# Antibody mutations against a multi-ubiquitin domain-containing protein

Our target was a multi-ubiquitin domain-containing protein from Actinomycetes.

Target sequence: MSAIHTSADIDDPSGRHPGEQRTEFVFDVDGTTYEHNHPTITGAEIMAIAGISSSNGLIQILPDGTRKTIAPDETVHLVPGAQFKRRPRFKRG

Starting antibody Fv, with heavy and light chains each numbered sequentially: VH: EVQLLESGGGLVQPGGSLRLSCAVSGISLSKNSMNWVRQAPGKGLEWIGIIFVHDLTFYATWAKGRFTISRDNSKNTVYLQMNSLRAEDTAVYYCARPGFSLGSIFGFGLWGQGTLVTVSS VL: DIQMTQSPSSVSASVGDRVTITCQSSPSVDDDDLSWYQQKPGKAPKLLIYEADNLQSGVPSRFSGSGSGTDFTLTISSLQPEDFATYYCGGDQYPPVQMTFGGGTKVEIK

Co-folded model of the target and the binder:
């Protein structure tokens, strides 16, 4: 028996195969959907996946419409509907 | 005080393998990327690759397939696995990362001392 | 992949001289995410400038960076004895995430 079984698999007996359970997490950046294999992700990882320079910066759009700046080292929990966008840039002139 | 310390360098024959370690003290790796950079004797700096907190990795084109970066949070350590080594891989290997106040992942404000790898028959 | 062409490869200068080192990228460096480093023999590199023109904490004000896009410059306004070293630029590209260093510029005493 493979050692991929966990206590969480036992706690979910609703017909899923133990040890084959996989959880994919999704998030949107500027309208493009990305997948991630952990419930958490850092700002730097979001930017790297989406091709955004860390010096540009990242914003999360919260469900109530407010915007939160996400630091590169900040850990974000990926809840359904997580949405991000690159930080708007103001060029000189 | 944050410190990076590379280890595991030494003499290895061509075709051999070696794993380097970058031990981190003063902070947890839970929030930080880490890079590997090398420098052949008398030559310039060469970026190898980066690993992020959740094991997402990127490599220089020349390093893909031969070099692998991994990490172990319980040991607060990042690793560089080098396979199929050649004479041109002879270099000092550094781990490096941004300082705490930077928004950029490539403004390397913190470096280890380096560990020397010599690939020679 | 980013190509970083650094010039000159070496420069011979006297204390008090103004020294200018250039770094040219192909393709351009996005968001001016280009850094400058100083390295002395037997030591790890030391960050001087990040994001093209921001002076790292603890670095003397005689160092400055400028440029954008493809052309970047490190200037030492009045060279001091401790500035004899090798200097590197480093810039990034996305996607995929990549970083490239320039070939280095050795600043030697005349």

Every structure and outcome here came from computation, and none from experiment.

## Design 1

Predicted affinity for the heavy His54Ser/light Pro95Asn variant went down from the start. These mutations sat in CDR-H2 and CDR-L3, but neither antibody could be placed reliably on the target, so contacts offered no explanation.

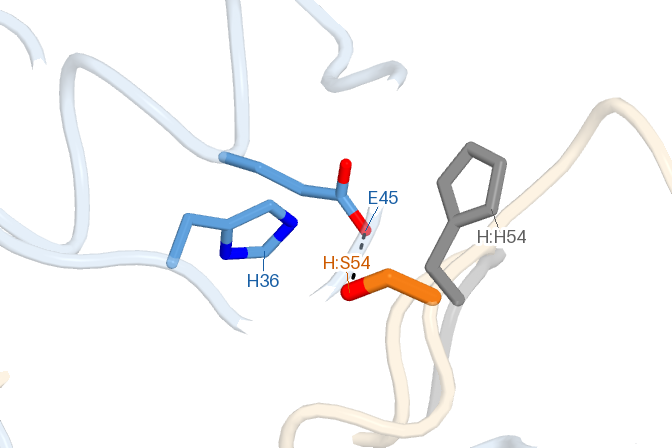
Heavy His54Ser, with the old side chain gray, the new one orange, and target His36 and Glu45 blue. The close-ups each come from a single predicted structure, whose polar contacts are dashed; the text follows the consensus of the predictions, so the two can differ.

## Design 2

Heavy Leu56Asp/light Asp31Glu versus the parent sequence, still our starting antibody: weaker predicted binding. CDR-H2 gained a negative charge and an acidic CDR-L1 side chain grew longer, while the binding geometry stayed uncertain.

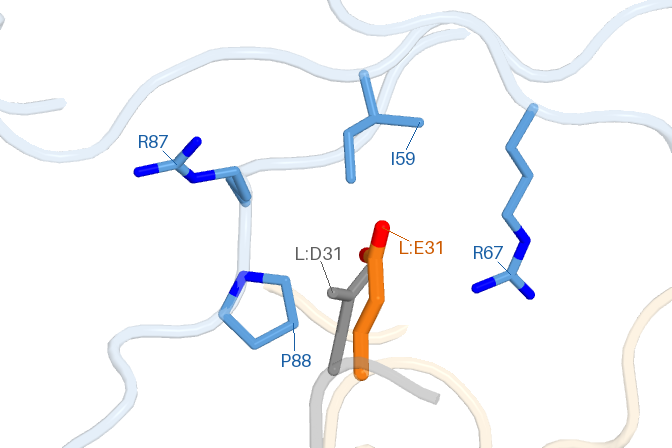
Light Asp31Glu with target Ile59, Arg67, Arg87 and Pro88.

## Design 3

Seemingly, the light Glu51Ser/Tyr94Leu variant's modelled affinity was lower than that of the parent sequence. CDR-L2 lost a charge and CDR-L3 an aromatic ring, again without a dependable complex to tell us which mattered.

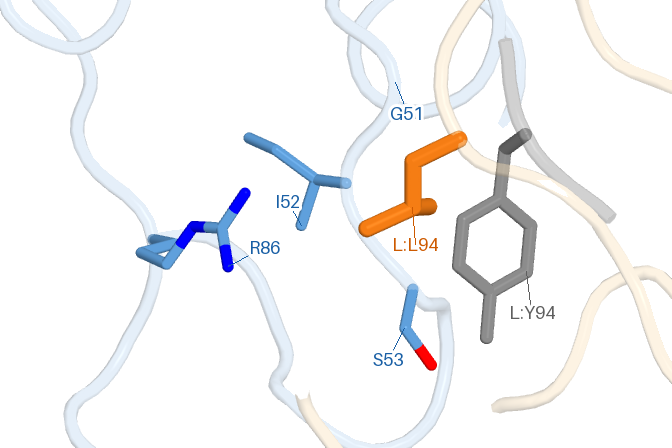
Light Tyr94Leu with target Gly51, Ile52, Ser53 and Arg86.

## Design 4

Light Val29Ile was expected to improve binding, and it became the parent sequence. Now we had a credible complex, although this CDR-L1 isoleucine made no lasting contact with the target. Perhaps its extra carbon helped settle the loop.

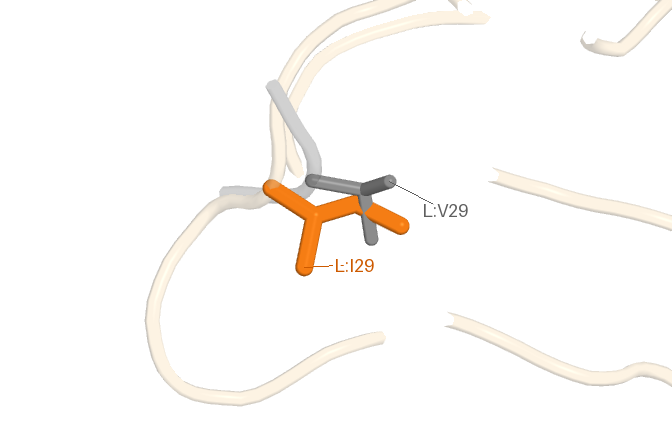
Light Val29Ile, with no target residue near enough to draw.

## Design 5

With heavy His54Ile/light Glu51Thr applied, modelled binding was greatly reduced. Consider what heavy His54 had been doing: it nestled against target His36, His38, Thr40, Ile41 and Glu45, hydrogen-bonding to His38, Thr40 and Glu45. An isoleucine side chain offers no such bonds, which may be why the variant had no reliable placement. But light Glu51, which had rested against target Ser55, changed too.

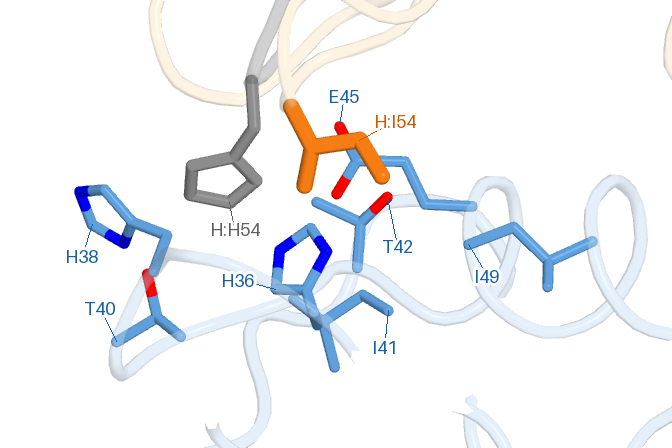
Heavy His54Ile among target His36, His38, Thr40, Ile41 and Glu45.

## Design 6

Computed binding after heavy Lys31Arg/light Glu51Tyr was weaker. Heavy Lys31, in CDR-H1, had only grazed target Asp73, and arginine preserved its charge. Tyrosine may have been too bulky beside target Ser55, though the complex was too uncertain to say.

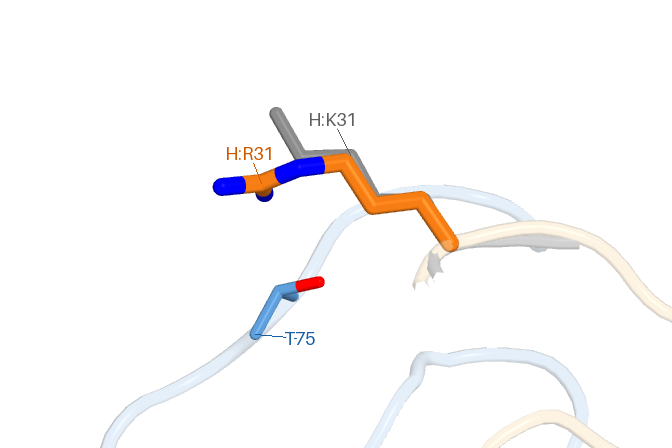
Heavy Lys31Arg with target Thr75.

## Design 7

Predicted affinity for the heavy Ser33Ile/Ser101Gly variant went up, and both mutations were kept. Neither serine had engaged the target. Isoleucine in CDR-H1 now brushed target Ala44, while glycine in CDR-H3 stayed out of contact. Either a small hydrophobic touch or a freer loop could have helped.

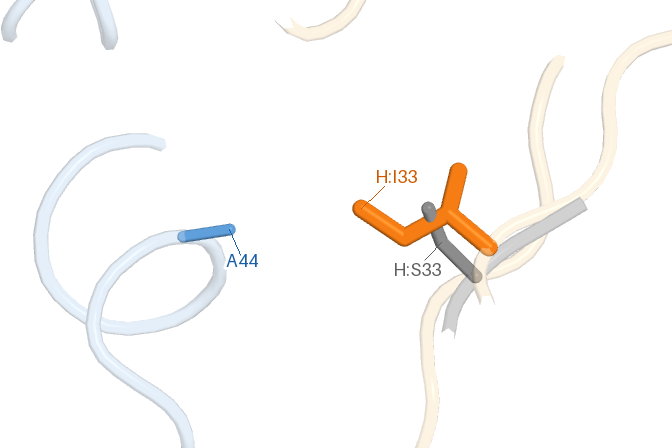
Heavy Ser33Ile with target Ala44.

## Design 8

Light Asp33Tyr versus the parent sequence: weaker, by prediction. This CDR-L1 aspartate had hydrogen-bonded to target Ser55. Tyrosine instead leaned on target Ser53, bonding to it and to the Ser54 backbone, and salt bridges appeared elsewhere with target Arg89 and Arg92. Notice that those gains did not compensate, suggesting that the small acidic residue fitted these serines better.

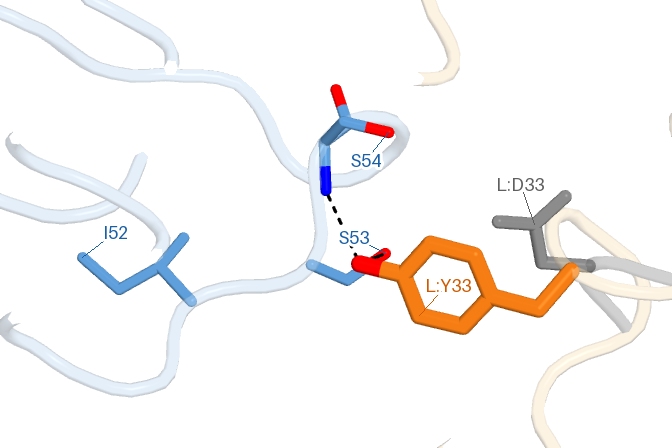
Light Asp33Tyr with target Ile52, Ser53 and Ser54.

## Design 9

The heavy His54Tyr/Phe58Ile variant's computed affinity seemed lower than that of the parent sequence. Tyrosine reached target Thr75 but lacked histidine's side-chain hydrogen bonds to Thr40 and Glu45, and heavy Val53 lost its backbone bond to target Glu45. Further along CDR-H2, isoleucine scarcely reached target Ala48, where phenylalanine had packed. Either mutation could have been costly.

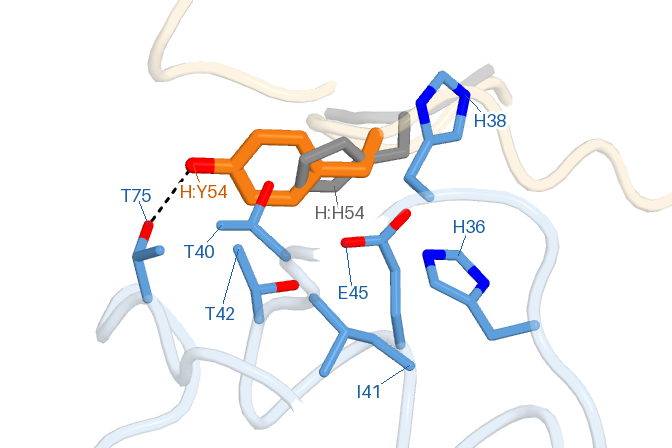
Heavy His54Tyr with target His38, Thr40, Glu45 and Thr75.

## Design 10

Heavy Val53Glu/light Tyr94Ser was expected to improve binding, and the pair was carried forward. Glutamate lay against target Thr42 as valine had, but without the backbone bond to Glu45. Serine gave up tyrosine's packing on target Gly51, Ile52 and Ser53, while light Asp92 gained a hydrogen bond to Ser53. So much lost contact left the improvement hard to explain.

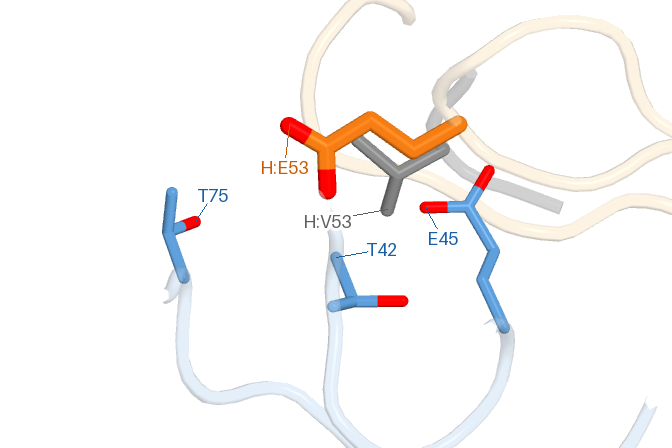
Heavy Val53Glu with target Thr42, Glu45 and Thr75.

## Design 11

With heavy Phe100Lys/Gly103Arg applied, predicted binding was enhanced, giving us a new parent sequence. In CDR-H3, position 100 had no persistent contact before or after. Arginine kept glycine's backbone hydrogen bond to target Ser54 and added packing against Ser55. That may have helped, despite bringing a positive charge near target Arg87.

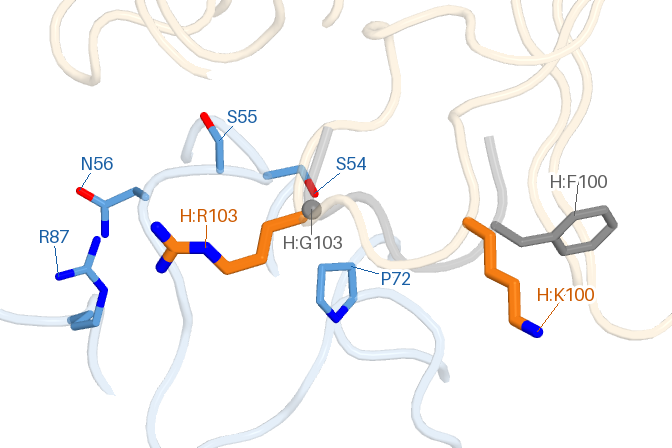
Heavy Phe100Lys/Gly103Arg with target Ser54, Ser55 and Arg87.

## Design 12

Modelled binding after heavy Arg103Lys/light Gln93His was stronger, and both mutations stayed. Lysine held the contacts with target Ser54 and Ser55 without the close approach to Arg87, plausibly easing repulsion. Light position 93, in CDR-L3, remained out of steady contact but could have acted indirectly. Elsewhere, heavy His54 gained a bond to the target Thr40 backbone, while the light chain shed some contacts with target Ser53, Ser55 and Asn56.

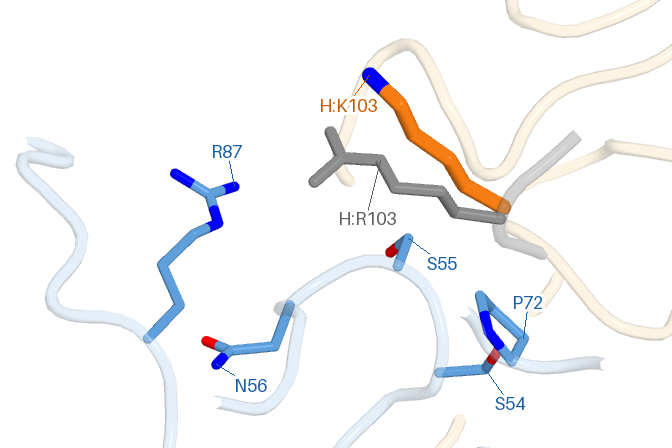
Heavy Arg103Lys with target Ser54, Ser55 and Arg87.

## Design 13

Predicted affinity for the heavy Glu53Asp/Gly101Pro variant went down. In this parent sequence, heavy Glu53 made a backbone bond to target Glu45 despite their like charges. The shorter aspartate still met target Thr42, but lost both the repulsion and the bond. Proline, like glycine, skimmed target Asp73, yet it may have reshaped CDR-H3: heavy Lys103 and light Asp33 lost their respective bonds to target Ser54 and Ser55.

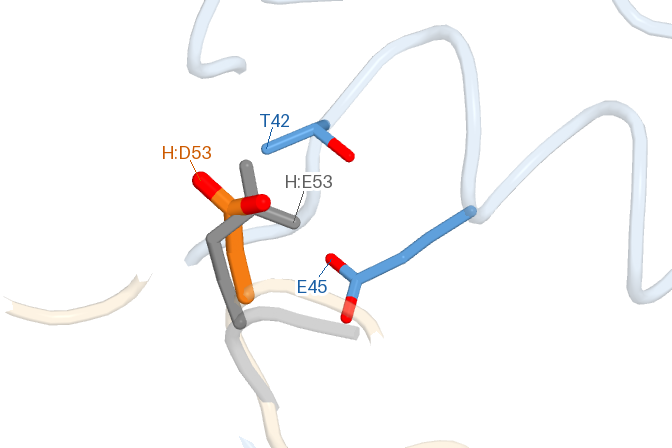
Heavy Glu53Asp with target Thr42 and Glu45.

## Design 14

Heavy Lys103Asn/light Asp33Ile versus the parent sequence: weaker computed binding. The antibody shifted, and asparagine only brushed target Ser54, Ser55 and Pro72, losing lysine's backbone bond. Isoleucine touched target Ser55 but could not replace aspartate's hydrogen bond. Light Asp31 picked up a bond to that serine, apparently not enough.

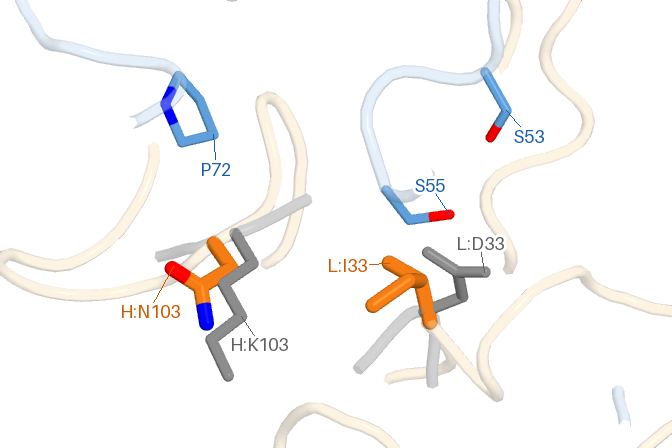
Heavy Lys103Asn/light Asp33Ile with target Ser53, Ser55 and Pro72.

## Design 15

Seemingly, the heavy Glu53Arg/light Ser94His variant's predicted affinity was far lower than that of the parent sequence. You might think arginine would suit target Glu45, but it bonded to target Thr75, and the backbone bond to Glu45 disappeared. Histidine extended the contact that serine had by now made with target Ser53 to Gly51 and Ile52. The antibody moved and heavy His54 lost its bond to the target Thr40 backbone, so the larger residues may have unseated CDR-H2.

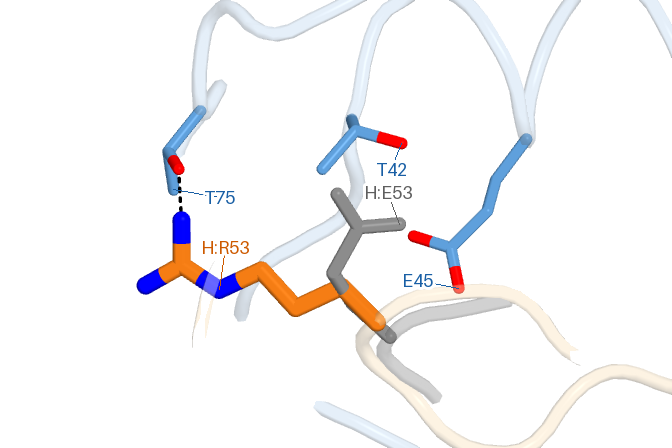
Heavy Glu53Arg with target Thr42, Glu45 and Thr75.

## Design 16

Heavy His54Thr/Ser104Gly was expected to weaken binding severely. Threonine hydrogen-bonded to target His36 and Glu45, but lost histidine's hold on Thr40 and Ile41, suggesting that polarity without reach was insufficient. Glycine grazed target Ser54 as serine had, though it may have loosened CDR-H3, since heavy Lys103 and light Asp33 lost their hydrogen bonds to the target.

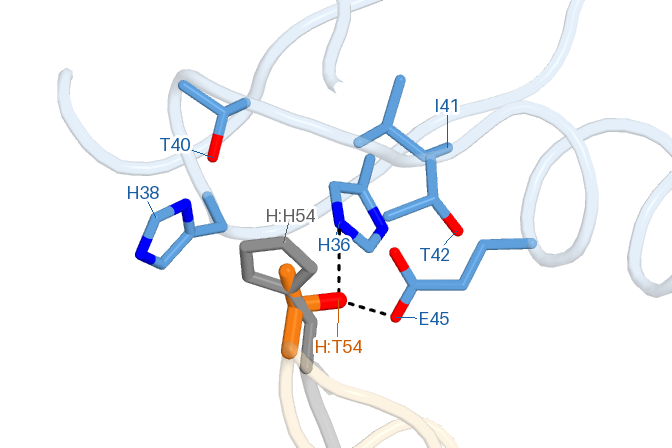
Heavy His54Thr among target His36, His38, Thr40, Ile41 and Glu45.

## Design 17

With heavy Ser104Pro/Ile105Thr applied, modelled binding was sharply reduced. Both original CDR-H3 residues had made only glancing contact. Proline pressed against target Ala44 and Pro72, while threonine still skimmed Ser54 but no longer Ala44. The antibody shifted and heavy Lys103 released target Ser54 and Ser55, so loop shape probably mattered more than the added packing.

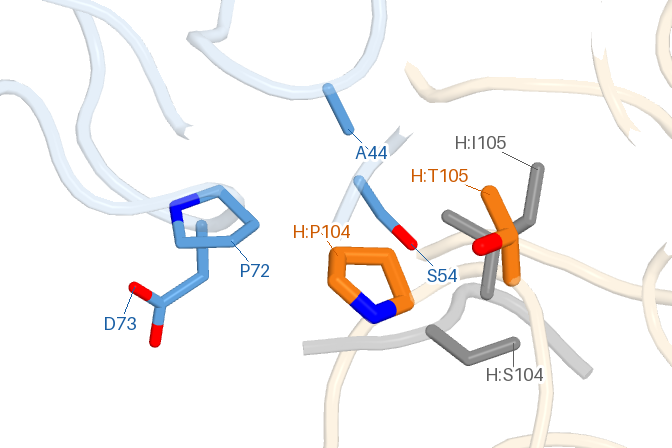
Heavy Ser104Pro/Ile105Thr with target Ala44, Ser54, Pro72 and Asp73.

## What the predictions favored

The best overall was design 12, with a confidently modelled interface and far stronger predicted binding than the start. It carried heavy Ser33Ile/Val53Glu/Phe100Lys/Ser101Gly/Gly103Lys and light Val29Ile/Gln93His/Tyr94Ser.

Final sequence: VH: EVQLLESGGGLVQPGGSLRLSCAVSGISLSKNIMNWVRQAPGKGLEWIGIIFEHDLTFYATWAKGRFTISRDNSKNTVYLQMNSLRAEDTAVYYCARPGKGLKSIFGFGLWGQGTLVTVSS VL: DIQMTQSPSSVSASVGDRVTITCQSSPSIDDDDLSWYQQKPGKAPKLLIYEADNLQSGVPSRFSGSGSGTDFTLTISSLQPEDFATYYCGGDHSPPVQMTFGGGTKVEIK

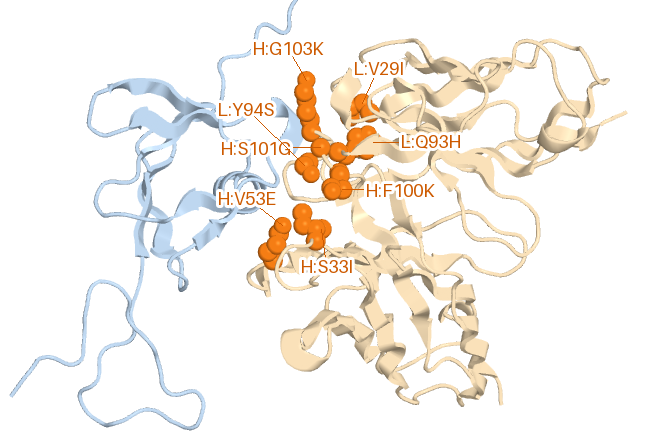
The final complex, with the target pale blue, the antibody pale orange, and side chains that differ from the start as orange spheres.

So what did this target want? In CDR-H2, the predictions favored histidine at heavy 54, a ring that both packed and hydrogen-bonded around target Thr40 and Glu45. Beside it, hydrophobic heavy Phe52, Leu56 and Phe58, with light Val97, covered the target helix bearing Ala44, Ala48 and Ile49, and heavy Glu53 met target Thr42.

At target Ser54 and Ser55, they favored lysine at heavy 103 and a hydrogen-bonding aspartate at light 33. A small serine at light 94 sat against target Ser53, and light Asp30 paired with target Arg89. Isoleucine at light 29, though out of contact, was the only gain isolated to one mutation.

Most mutations came in pairs, so the warnings remained inferences. The predictions argued against replacing heavy His54 or light Asp33 and Glu51, against aspartate or arginine at heavy 53, and against proline at heavy 101 or 104, even where new contacts formed.